The surface that the binder covers comprises one face of a helix, the strand residues beside it and the N-terminal segment of a bacterial protein annotated as a GNAT family N-acyltransferase. It mixes charged side chains with a hydrophobic patch.

The target sequence is: MNIKITNTITTEEYLGLRQAVGWSVFPAEQAEGGLQNSHVICFRDNDKAVSLGRVIWDHGYSVLIADVIVAPEYQGKGLGRKLMEAIMEYIRSLLKPGYRIMISLMAAENKQGFYKKFGFIERPSDLFGPGMHQWIEY

The starting design, a 63-residue helical minibinder, is: SNYSAEDIEDLGKIAGHVYKTQNKGKEISPEDLAAYIMDYAARMGIENVTDEEIRAFAKRYLA

Folding the sequences together gives this model.
Amino acid sequence: MNIKITNTITTEEYLGLRQAVGWSVFPAEQAEGGLQNSHVICFRDNDKAVSLGRVIWDHGYSVLIADVIVAPEYQGKGLGRKLMEAIMEYIRSLLKPGYRIMISLMAAENKQGFYKKFGFIERPSDLFGPGMHQWIEY
Amino acid sequence: SNYSAEDIEDLGKIAGHVYKTQNKGKEISPEDLAAYIMDYAARMGIENVTDEEIRAFAKRYLA
């Protein structure tokens, strides 16, 4: 398998990957806004987008990892690990002397063990409450 | 060590991608890229990849 890494993905490819793993999709304009305002890491097999991760950074201390996806037919081949390795190295590259970066993500069901391998701490804990989310609509 | 020849390609692609991203718009020498990949490999605890393999990869990656 000859994997290329790019910093771009089309809106169609992005929404296609979300749909392939059973996640919700968005209007094209909203999806494009997310892609344009994050750092994209995309794995390609002969130009086919097969894996994705997005790094959302406000240029302060806070980074959110989103859209960690491996296409179903490419799962179980170590691509998820390689993707996270690329994401973590990119985030490390943002550090300067004296900087600290807090990295957050919302793990899919039963994926907390996967992310712990990369140093993530599961919440809630003795000192920290649970993660909180909600969807709002027009 | 724990890595195959395929692992040098994956290792190098990951590190090379990040290096190119952080140096977008700059001329990148194979020597500087190789040094970055060697440092990445060391941080990841990868011991089975030689400096010669990394230098060869860096030249291929930039060609």

Every structure and binding effect described here is computed rather than measured. Swaps always refer to the binder, and each design is built on, and compared with, the best design so far.

The first design carries p.His17Asn, replacing a first-helix histidine that lies against target Ile5 and Thr6 and hydrogen bonds to Asn7. The result is a loss of predicted affinity. No reliable bound arrangement emerges, so contacts cannot explain the loss.

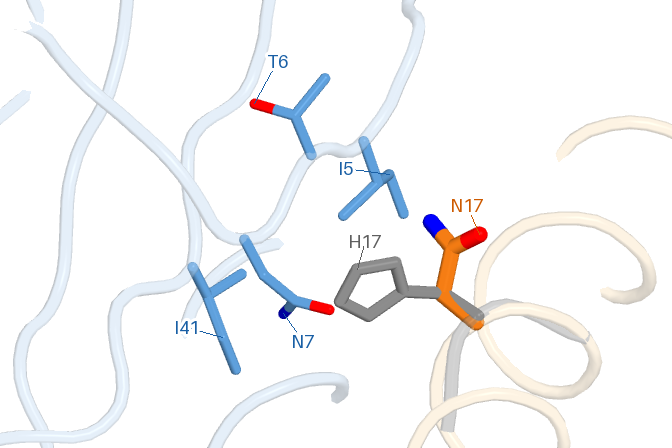
The p.His17Asn variant is laid onto the earlier pose, with the old side chain gray, the new one orange and target Ile5, Thr6 and Asn7 blue. Throughout, dashed lines are the polar contacts of just the one model drawn; some don't hold up in repeat predictions, and the text doesn't count them.

Binder Lys13 hydrogen bonds to target Asn2 and the backbone of Ile3. When introduced, p.Lys13Tyr is predicted to impair binding. The binder's placement is uncertain, perhaps because a rigid ring cannot reproduce the bonds of a flexible amine.

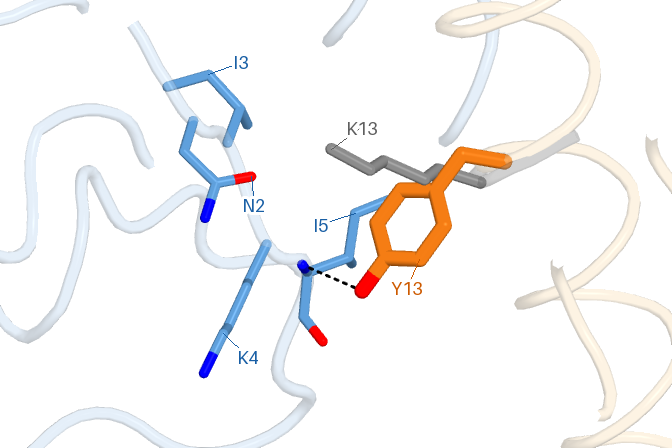
The p.Lys13Tyr swap is shown with target Asn2, Ile3, Lys4 and Ile5.

The pair p.Gln22Met + p.Tyr36Asn replaces the hydrogen-bond partners of target Ser93 and Glu89, respectively. Modelled affinity is lower than for the starting design. The complex is not confidently modelled, and neither swap can be blamed individually.

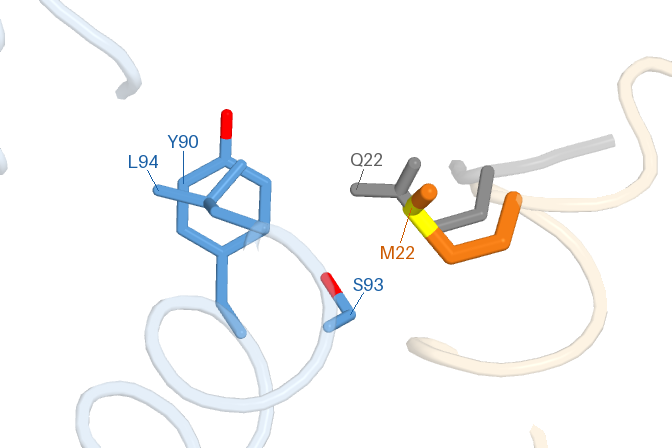
The p.Gln22Met swap appears beside target Tyr90, Ser93 and Leu94.

Binder Ile14 rests against Lys82, Glu85 and Ala86 of the target helix. The swap p.Ile14His brings a predicted loss of affinity. No dependable docking results; a polar ring probably suits this close, carbon-rich contact poorly.

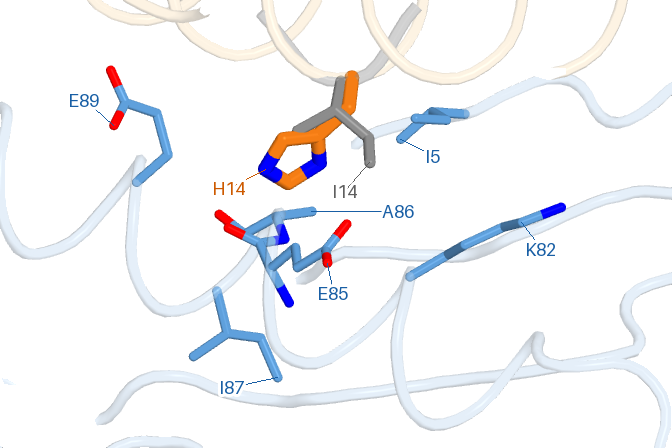
The p.Ile14His variant is overlaid on the earlier pose near target Lys82, Glu85 and Ala86.

One turn along, binder Val18 meets target Glu89 and Tyr90. Introducing p.Val18Asn impairs computed binding. The binding mode is unresolved, plausibly because an amide is costly to bury where valine fits.

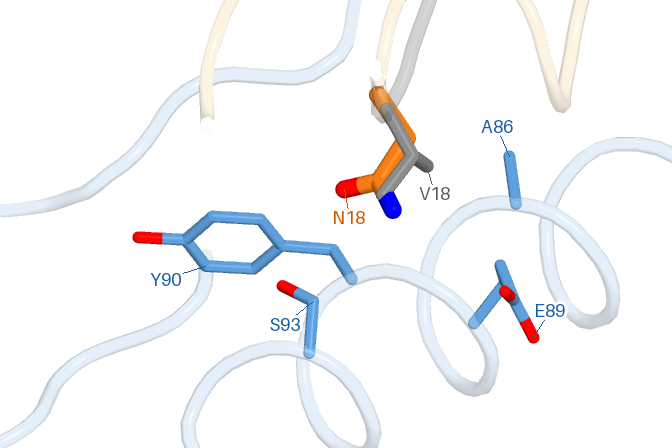
The p.Val18Asn variant is overlaid on the earlier pose near target Glu89 and Tyr90.

The swap p.Gly12Leu alters a first-helix position with no persistent target contact. Predicted affinity is far higher than at the start, and the swap is kept. Leu12 also lacks a steady partner, but binder Asp7 gains a salt bridge to target Lys82, while binder Asp10 and Leu11 reach target Ile3 and Glu85, respectively. Leucine favors helices much more than glycine does, so it may act by steadying the helix that presents these residues.

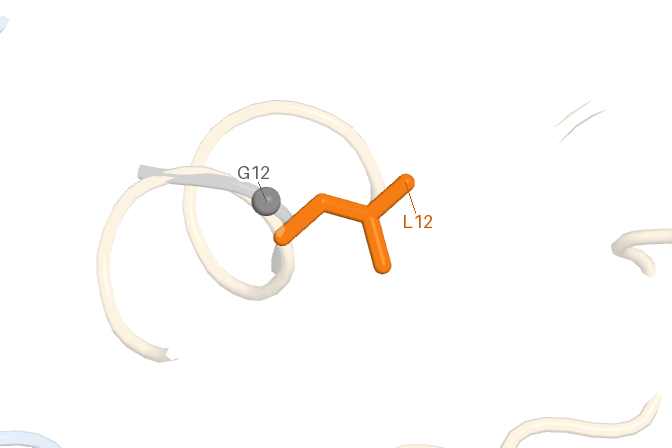
The p.Gly12Leu swap is shown, with no target residue near enough to draw.

Next, p.Gln22Leu replaces the glutamine that touches and hydrogen bonds to target Ser93. Predicted affinity falls. Leu22 still touches the serine but cannot bond to it, a likely cause of the loss, and binder Asp10 parts from target Ile3.

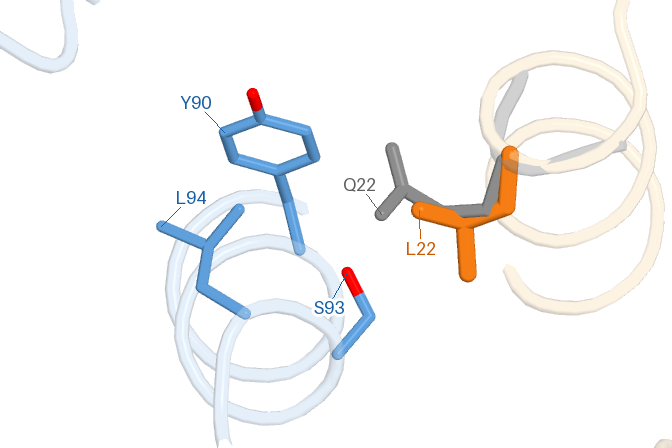
The p.Gln22Leu swap appears with target Tyr90, Ser93 and Leu94.

The following design revisits p.His17Asn with Leu12 present, again replacing the histidine that contacts target Ile5, Thr6 and Asn7. Here the swap improves predicted binding and is carried forward. Asn17 gives up target Thr6 but keeps the Ile5 contact and Asn7 hydrogen bond. Binder Glu6 now lies against target Met1, and binder Thr21 against target His39 and Tyr90. The smaller side chain may let the helix settle closer, though apparently only with the support of Leu12.

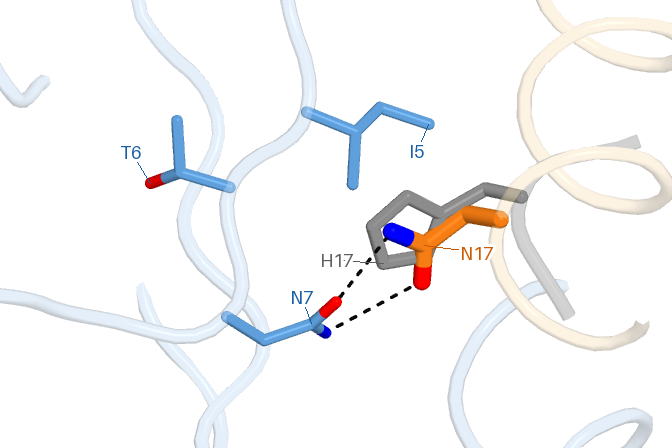
The p.His17Asn swap is shown with target Ile5, Thr6 and Asn7.

With p.Val18Ala, the valine against target Glu89 and Tyr90 is shortened. Computed affinity is far lower than for the best design so far. Ala18 reaches only Glu89, suggesting that nonpolar bulk against the target's aromatic ring matters.

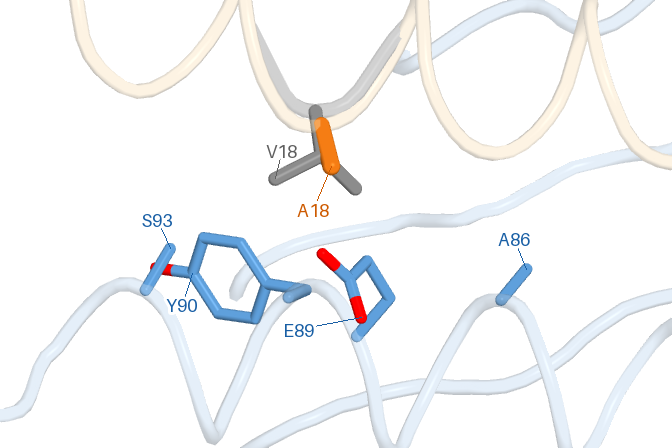
The p.Val18Ala swap faces target Ala86, Glu89, Tyr90 and Ser93.

The combination p.Val18Asn + p.Tyr36Asn changes that same valine and the tyrosine bonded to target Glu89. It gives a large predicted loss. No trustworthy pose is found; the result agrees with the earlier valine swaps but does not isolate the role of binder Tyr36.

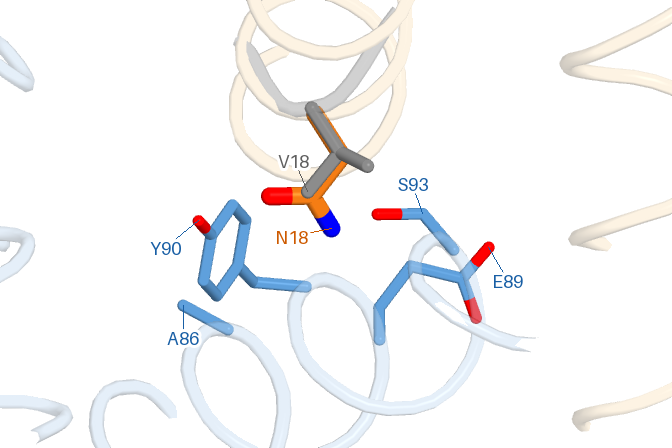
The p.Val18Asn swap is laid onto the earlier pose beside target Glu89 and Tyr90.

Binder Glu6 touches target Met1 and hydrogen bonds to the backbone of Met1 and Asn2. Introducing p.Glu6Gln has essentially no effect on predicted binding, and glutamate stays. Gln6 only grazes target Met1 and Lys82, and binder Asp10 loses target Ile3, so these peripheral contacts seem to contribute little.

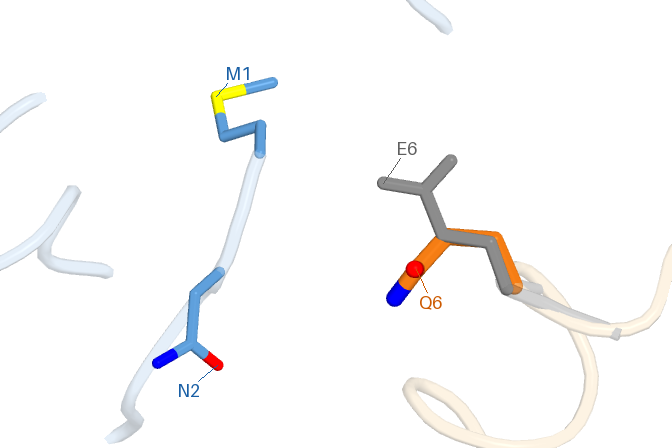
The p.Glu6Gln swap is shown near target Met1 and Asn2.

In p.Ile14Val + p.Asn17Ile, the original isoleucine contacts target Ile5, Lys82, Glu85 and Ala86, while the asparagine touches Ile5 and bonds to Asn7. Expected affinity is far lower. Val14 retains only target Ile5 and Ala86, Ile17 meets Ile5 and Asn7 without the hydrogen bond, and binder Glu6 releases target Met1. Reduced packing, the missing bond or both could be responsible.

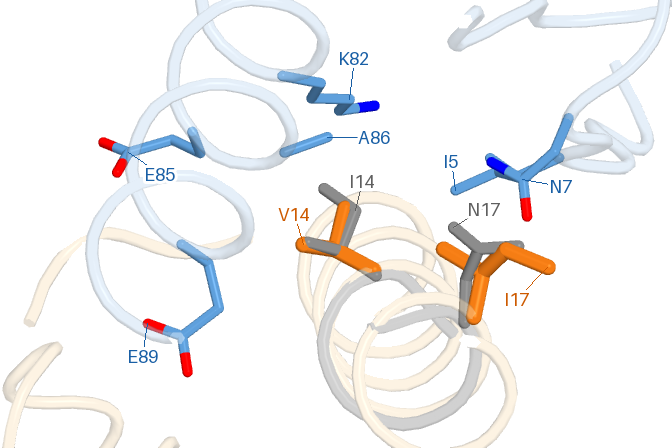
The swaps p.Ile14Val + p.Asn17Ile appear with target Ile5, Asn7, Lys82, Glu85 and Ala86.

The pair p.Asn17Gln + p.Gln22Thr changes the residues bonded to target Asn7 and the Ser93 backbone. Modelled affinity declines. Gln17 preserves the Asn7 bond and Ile5 contact, whereas Thr22 touches Ser93 without bonding, and binder Glu6 no longer rests on target Met1. Threonine may be too short, although the two effects are not separated.

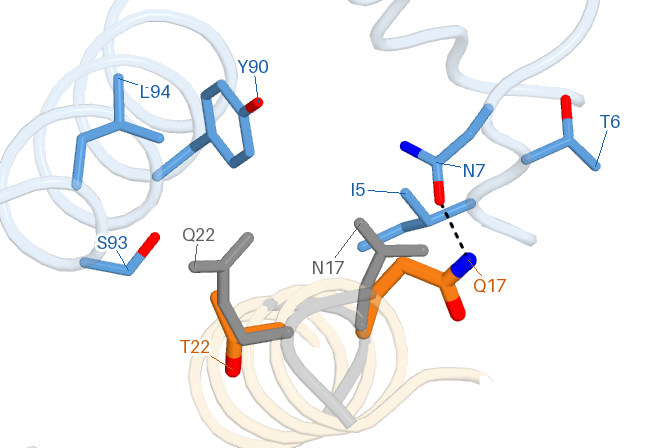
The swaps p.Asn17Gln + p.Gln22Thr appear with target Ile5, Asn7, Tyr90 and Ser93.

The design p.Leu11Phe + p.Lys20Glu replaces a leucine touching target Glu85 and a lysine with no lasting target partner. Together the swaps improve predicted binding, and both are kept. Phe11 lies against target Lys82 instead, Glu20 still has no steady contact, and binder Tyr3 gains packing with target Arg81. The phenyl ring may suit the lysine's hydrocarbon stem, but the charge reversal could also contribute.

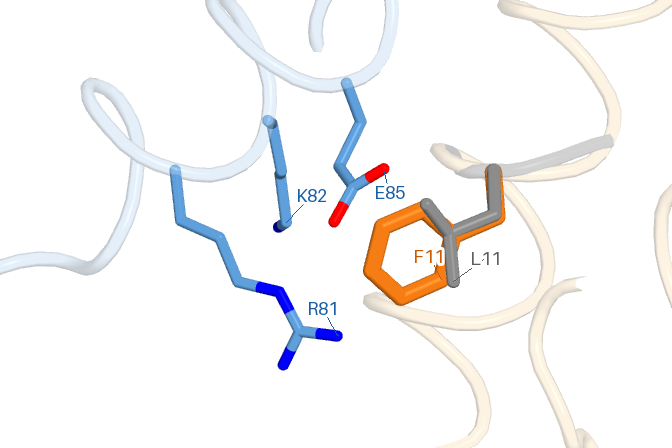
The p.Leu11Phe swap is shown with target Arg81, Lys82 and Glu85.

In a binder loop, p.Tyr3Ile replaces the tyrosine that leans on and hydrogen bonds to target Arg81. Predicted affinity is lower than for the best design so far. The isoleucine scarcely reaches the arginine, presumably lacking both the length and the hydroxyl to engage it.

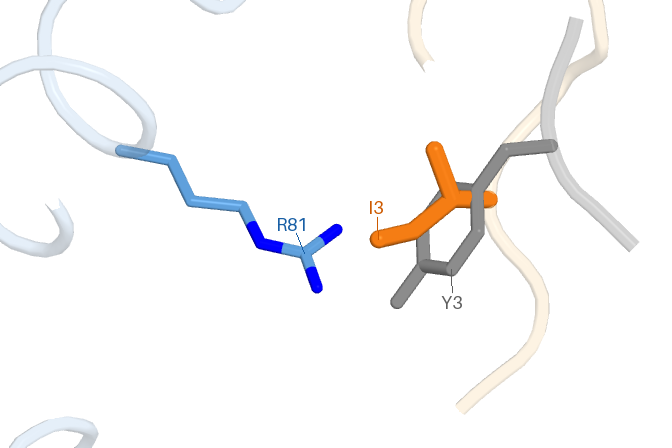
The p.Tyr3Ile swap appears beside target Arg81.

On the binder's second helix, p.Tyr40Lys replaces a ring lying against target Glu89. The predicted loss of affinity is large. No convincing complex is obtained; although lysine could in principle pair with glutamate, the ring's packing may matter more than charge complementarity.

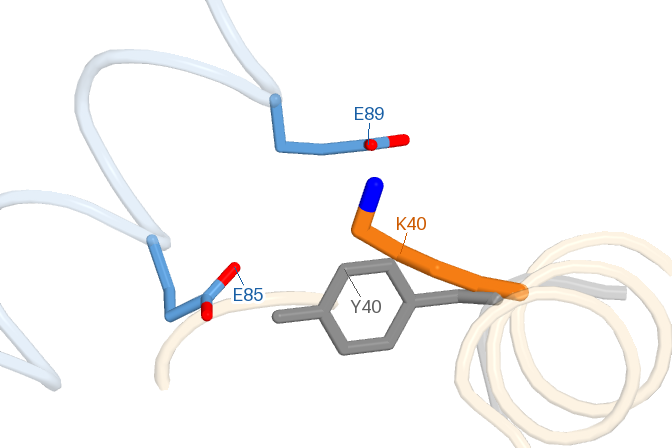
The p.Tyr40Lys variant is overlaid on the earlier pose near target Glu85 and Glu89.

The best design overall carries p.Leu11Phe + p.Gly12Leu + p.His17Asn + p.Lys20Glu. Its interface is confidently modelled, and its predicted binding is far better than that of the starting design.

Its sequence is: SNYSAEDIEDFLKIAGNVYETQNKGKEISPEDLAAYIMDYAARMGIENVTDEEIRAFAKRYLA

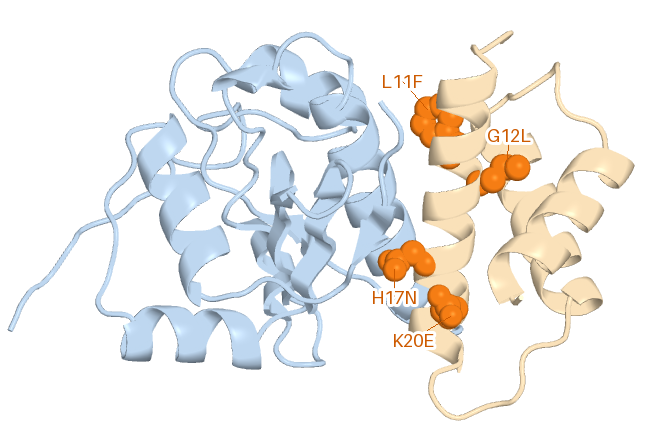
The final complex shows the target in pale blue and the binder in pale orange, with side chains that differ from the start as orange spheres.

Against this target, the predictions favor a first helix with leucine rather than glycine at position 12 and a nonpolar centre: binder Ile14 against target Ile5, Lys82 and Ala86, and binder Val18 against target Glu89 and Tyr90. Around it they favor hydrogen bonds from binder Lys13 to target Asn2 and Ile3, from binder Asn17 (given Leu12) to target Asn7, and from binder Gln22 to target Ser93. Binder Asp7, Asp10 and Phe11 surround target Lys82, although Phe11 is favored only as tested, alongside Glu20. Tyrosines at binder positions 3 and 40 suit target Arg81 and Glu89, the latter also held by binder Tyr36 and Arg43, while position 6 tolerates glutamine. The predictions argue against shrinking the nonpolar centre or making it polar, removing its flanking hydrogen bonds, or trading the ring of binder Tyr40 for a seemingly complementary charge.